# Nanobody mutations against a TlpA family protein disulfide reductase

The target is a TlpA family protein disulfide reductase from Nocardioides.

Target sequence: MAHWVRHRRTTLGGDSHTWRVIRLVNVAAALLLTSGCAAATHDQGSAGSEPDIVLGWQDGDGRAVDLPDGPFLEGGLTAPKPGEPVLINFWASTCGPCKAEMPLLERLSTGGVSVVGVTSDRYDSFARGAITKAGVTYPNERDFNRTYLRQFRGLVPMIAVPSSVVVVDGTVTRVHIGPFHSMKELRELTAPA

Starting nanobody: QVQLQESGGGLVQAGGSLRLSCAASGTTVSDYFMGWYRQAPGKQREWVAGIDRDGRKYYADFVKGRFTISRDNAKNTVFLQMNSLKPEDTAVYYCNRGDGFTPDSDTPWGKGTQVTVSS

All structures and binding effects here are computed predictions, not experimental measurements.

## Step 1: Tyr59→Phe/Gly100→Ser

What happens when CDR2 loses a hydroxyl and CDR3 gains one?

Prediction: Tyr59→Phe/Gly100→Ser ranks better than the start, and both mutations are kept. The starting nanobody has no reliable placement on the target. Now Phe59 rests against target Asp52 and forms backbone hydrogen bonds with target Ile53 and Leu55, while Ser100 grazes target Val161. This step alone cannot divide the credit.

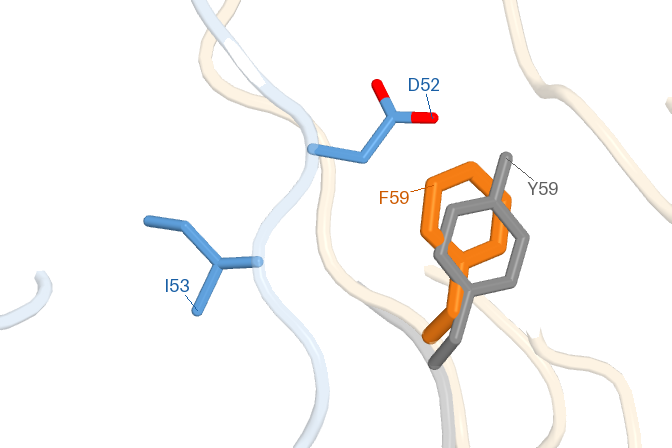
Tyr59→Phe with target Asp52 and Ile53, showing the old side chain in gray, the new in orange and target residues in blue. These views use one predicted model apiece and draw its polar contacts as dashes; the description keeps to bonds found in a majority of the models.

## Step 2: Arg56→Tyr

Can an aromatic ring replace a positive charge in CDR2?

Prediction: Arg56→Tyr scores far below the best design so far. Arg56 lies against target Glu50 and Ile53 and forms a salt bridge with the glutamate. The variant cannot be placed reliably, perhaps because neutral tyrosine gives up that charge pairing.

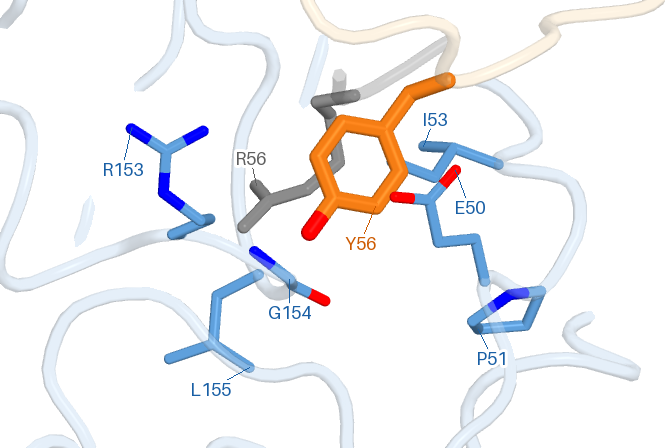
Arg56→Tyr with target Glu50, Ile53 and Arg153.

## Step 3: Tyr58→Arg/Phe101→Pro

What follows from exchanging aromatic residues in both CDR2 and CDR3?

Prediction: With Tyr58→Arg/Phe101→Pro, predicted binding is far weaker. Tyr58 covers target Ile53 and Pro157, and Phe101 meets target Leu55, Val161 and Gly178. No convincing pose remains. A charge may suit this nonpolar surface poorly, and proline restricts the backbone, so either could be responsible.

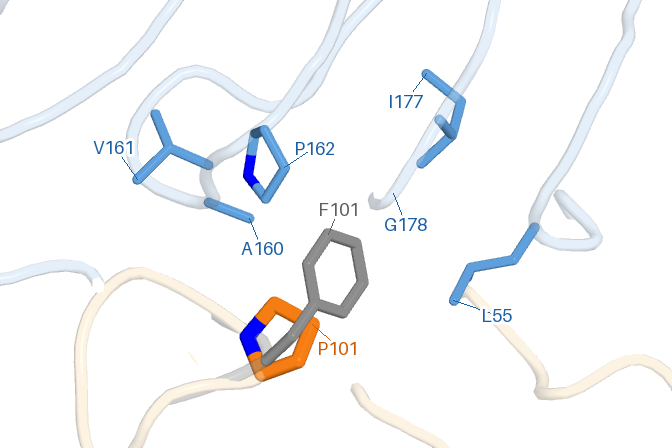
Phe101→Pro with target Leu55, Val161 and Gly178.

## Step 4: Gly55→Arg/Gly98→Val

How does the binder respond when two glycines gain side chains?

Prediction: Gly55→Arg/Gly98→Val scores above the best design so far and replaces it. The pose shifts, but neither position touches the target consistently before or after, so direct contacts do not explain the gain.

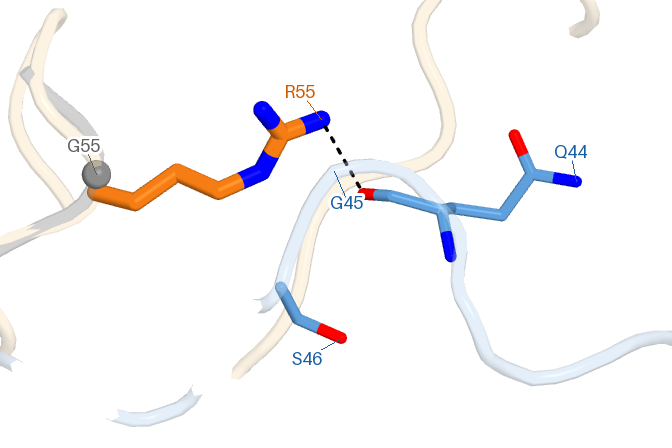
Gly55→Arg with target Gln44, Gly45 and Ser46.

## Step 5: Asp99→Phe

What does a ring do in place of an acid in CDR3?

Prediction: Asp99→Phe is predicted to bind far better and is carried forward. Asp99 only brushes target Pro97, whereas Phe99 packs against target Ile159 and makes a backbone hydrogen bond with target Val161. This nonpolar loop probably suits a ring better than a charge.

The binder also moves: its Phe33 meets target Pro157, its Arg56 meets target Gly154, and its Asp54 forms a salt bridge with target Arg153. Its Tyr58 leaves target Leu55.

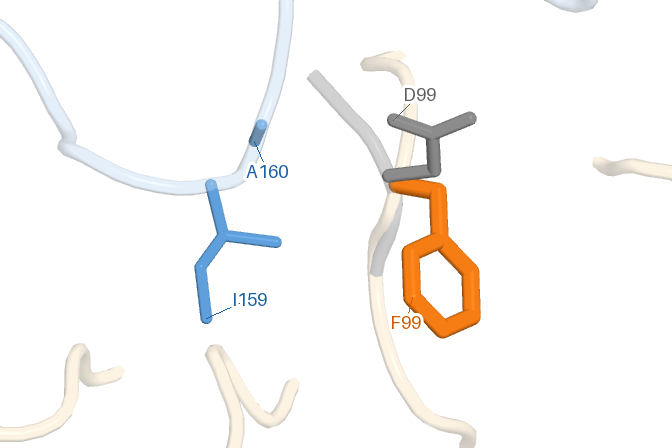
Asp99→Phe with target Ile159 and Ala160.

## Step 6: Asp54→Ser/Lys57→Gly

What if two charged CDR2 residues become small and neutral?

Prediction: Asp54→Ser/Lys57→Gly ranks far worse, with no dependable pose. Serine cannot reproduce Asp54's salt bridge to target Arg153. Lys57 bonds to target Ile53 through its backbone, which glycine might make too flexible. The two effects are not separated.

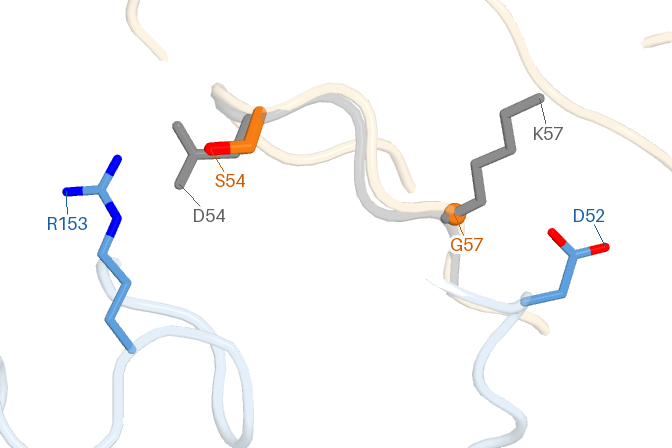
Asp54→Ser/Lys57→Gly with target Asp52 and Arg153.

## Step 7: Asp31→Trp/Asp54→Ser

How does the same serine fare alongside a bulky CDR1 residue?

Prediction: For Asp31→Trp/Asp54→Ser, predicted binding is greatly reduced. Trp31, like Asp31, merely skims target Ile159. Ser54 loses the salt bridge to target Arg153, and binder Asp61 and Lys64 part from target Val54. The missing bridge is a plausible cause, though the serine is not tested alone.

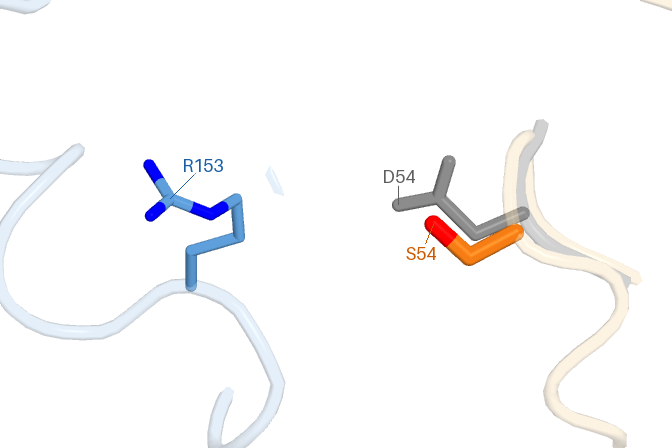
Asp54→Ser with target Arg153.

## Step 8: Phe99→Tyr/Phe101→Met

Can related side chains stand in for the CDR3 phenylalanines?

Prediction: Phe99→Tyr/Phe101→Met scores far below the best design so far, and its placement is uncertain. Both phenylalanines hydrogen-bond to the backbone of target Val161. Phe99 also covers target Ile159, while Phe101 nestles among target Leu55, Pro157, Ala160, Val161, Ile177 and Gly178. Flexible methionine may fill that space poorly, or the added hydroxyl may interfere.

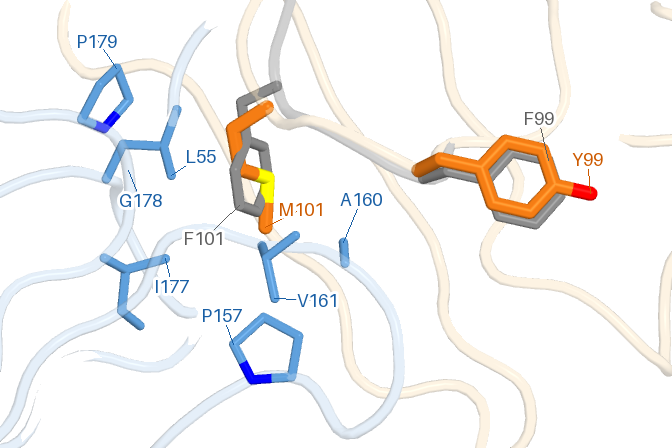
Phe99→Tyr/Phe101→Met with target Leu55, Pro157, Val161 and Ile177.

## Step 9: Asp54→Glu

Does the length of this CDR2 acid matter?

Prediction: Asp54→Glu leaves predicted binding essentially unchanged, and Asp54 stays. Either acid forms the salt bridge with target Arg153, suggesting that charge matters more here than exact reach.

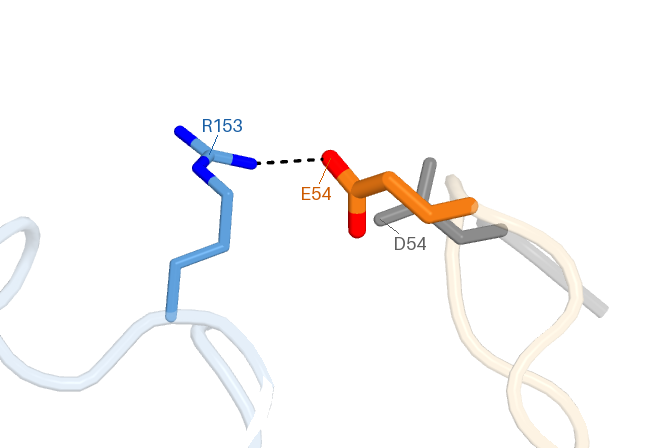
Asp54→Glu with target Arg153.

## Step 10: Phe59→Tyr

What is the effect of restoring this CDR2 hydroxyl?

Prediction: Phe59→Tyr ranks worse. Packing against target Asp52 and the backbone bonds to target Ile53 and Leu55 all persist, leaving the decline unexplained by contacts. The comparison does isolate a preference for phenylalanine.

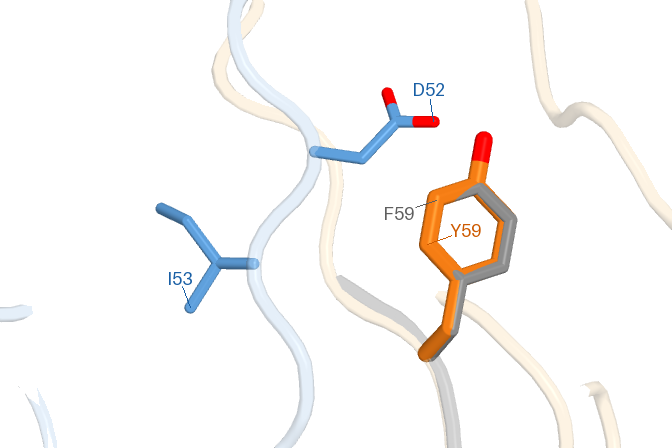
Phe59→Tyr with target Asp52 and Ile53.

## Step 11: Tyr58→Ile

Can a branched nonpolar side chain take over from this ring?

Prediction: Tyr58→Ile is predicted to bind far worse. Tyr58 spans target Ile53, Pro157 and Ile177, and the variant finds no reliable pose. Hydrophobicity alone seems insufficient, and the ring's reach or flat shape may matter.

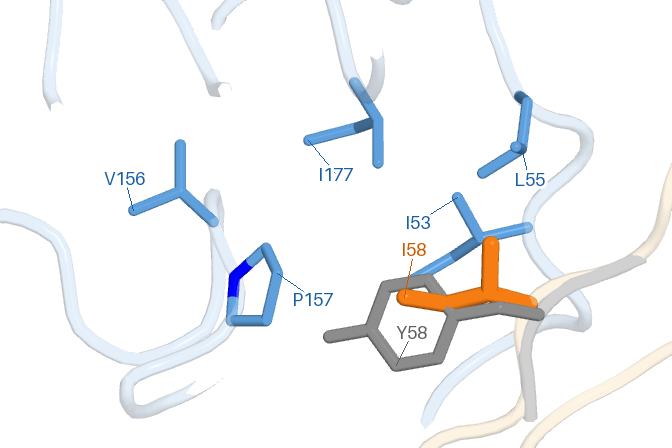
Tyr58→Ile with target Ile53, Pro157 and Ile177.

## Step 12: Lys57→Tyr

Does the side chain matter where the contact is through the backbone?

Prediction: Lys57→Tyr ranks far worse and has no clear placement. Tyrosine could in principle keep Lys57's backbone bond to target Ile53, so that contact offers no explanation. Lysine's charge might complement nearby target Asp52, although no salt bridge is modelled.

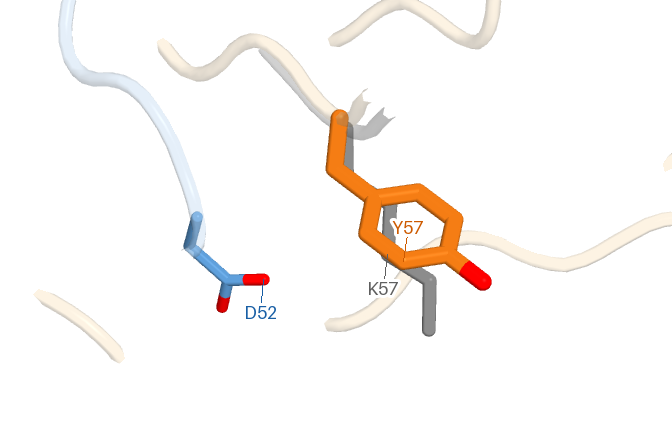
Lys57→Tyr with target Asp52.

## Step 13: Phe59→Tyr/Phe99→Arg

What happens when Tyr59 is paired with a positive charge in CDR3?

Prediction: Phe59→Tyr/Phe99→Arg makes predicted binding far weaker. Position 59 keeps its contacts, while Arg99 retains the backbone bond to target Val161 but loses the packing against target Ile159. Binder Lys64 and Ser100 also stop packing against target Val54 and Cys95, respectively. The drop exceeds that of Tyr59 alone, suggesting that arginine adds a cost.

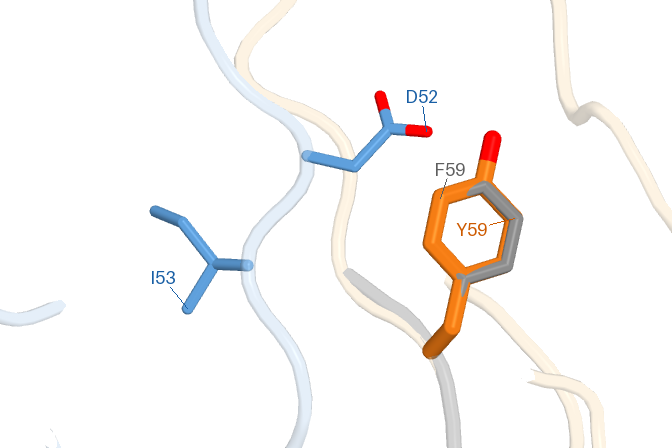
Phe59→Tyr with target Asp52 and Ile53.

## Step 14: Tyr58→Trp/Phe59→Trp

How do larger rings fare in CDR2?

Prediction: Tyr58→Trp/Phe59→Trp scores far below the best design so far and yields no trustworthy pose. Extra bulk may disturb Tyr58's fit against target Ile53, Pro157 and Ile177, or Phe59's backbone pairing with target Ile53 and Leu55.

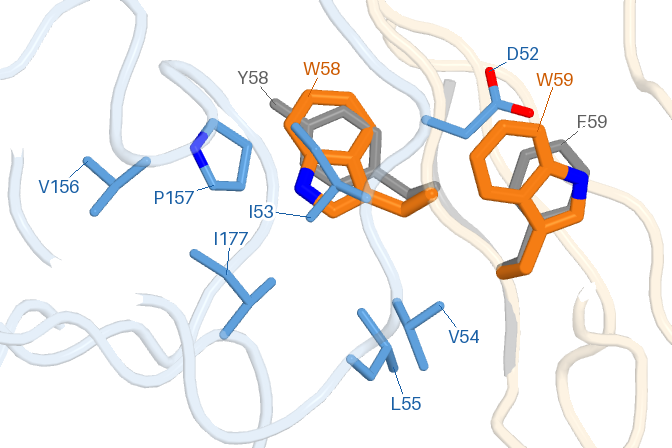
Tyr58→Trp/Phe59→Trp with target Asp52, Ile53, Leu55, Pro157 and Ile177.

## Step 15: Phe99→Leu

Can a smaller nonpolar residue serve at this CDR3 position?

Prediction: Phe99→Leu ranks far worse. The backbone bond to target Val161 survives, but packing against target Ile159 disappears, as it does with arginine. Phenylalanine's size and shape therefore appear to matter.

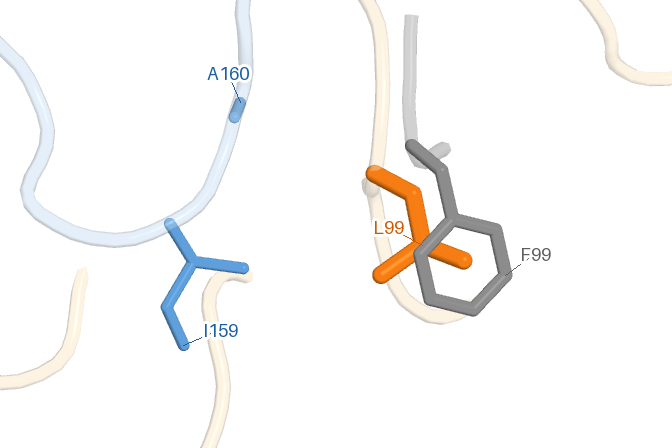
Phe99→Leu with target Ile159 and Ala160.

## Step 16: Thr102→Gly

What comes of removing the side chain next to binder Phe101?

Prediction: With Thr102→Gly, predicted binding is improved, and the mutation is kept. Thr102 leans on target Pro97, which Gly102 scarcely reaches. Reduced contact does not explain the gain, though glycine may let CDR3 settle with less strain.

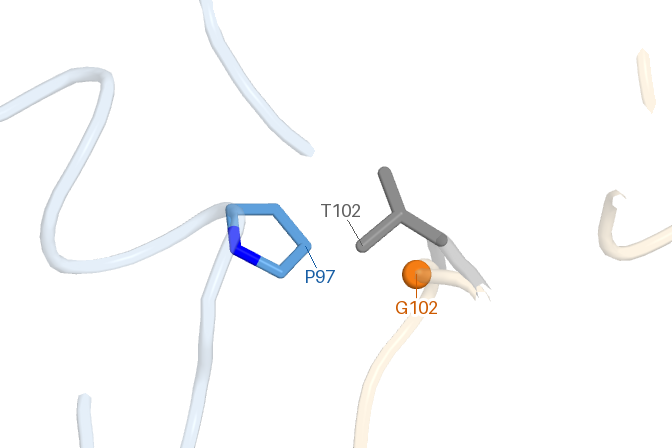
Thr102→Gly with target Pro97.

## The resulting design and what the target wants

The best design overall carries Gly55→Arg/Tyr59→Phe/Gly98→Val/Asp99→Phe/Gly100→Ser/Thr102→Gly. It ranks far better than the start, and its interface is predicted with confidence.

Final sequence: QVQLQESGGGLVQAGGSLRLSCAASGTTVSDYFMGWYRQAPGKQREWVAGIDRDRRKYFADFVKGRFTISRDNAKNTVFLQMNSLKPEDTAVYYCNRVFSFGPDSDTPWGKGTQVTVSS

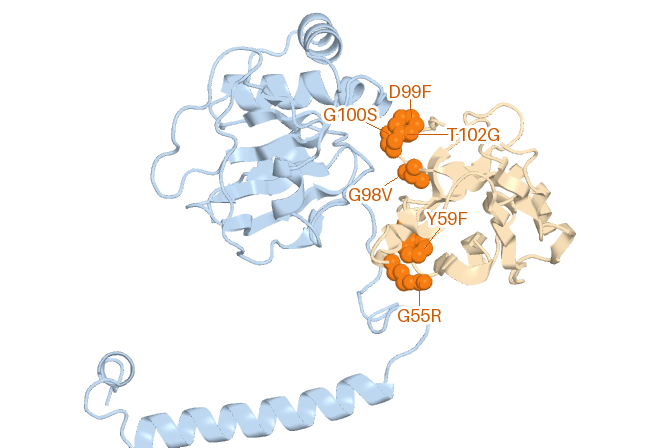
The final complex, with the target pale blue, the binder pale orange and side chains that differ from the start as orange spheres.

The predictions favor backbone pairing supported by aromatic packing. In CDR2, Lys57 bonds to target Ile53, and Phe59 to target Ile53 and Leu55, while Tyr58 covers target Ile53, Pro157 and Ile177. An acid at binder position 54, either Asp or Glu, pairs with target Arg153. Arginine is favored over tyrosine at binder position 56, where it ends up against target Ile53 without its earlier salt bridge.

In CDR3, Phe99 and Phe101 bond to the backbone of target Val161, Phe101 fills the surrounding nonpolar patch, and Ser100 rests on target Cys95. Phenylalanine is the best residue tried at position 99, although in the final model it is binder Phe33 that covers target Ile159. Binder Gly102 and the Arg55/Val98 pair are also favored despite little direct contact.

The predictions argue against isoleucine at binder position 58, leucine at 99 and tyrosine at 56, 57 or 59. Removing the acid at 54, replacing Phe101 or enlarging the CDR2 rings also looks unfavorable, though that evidence comes only from paired mutations.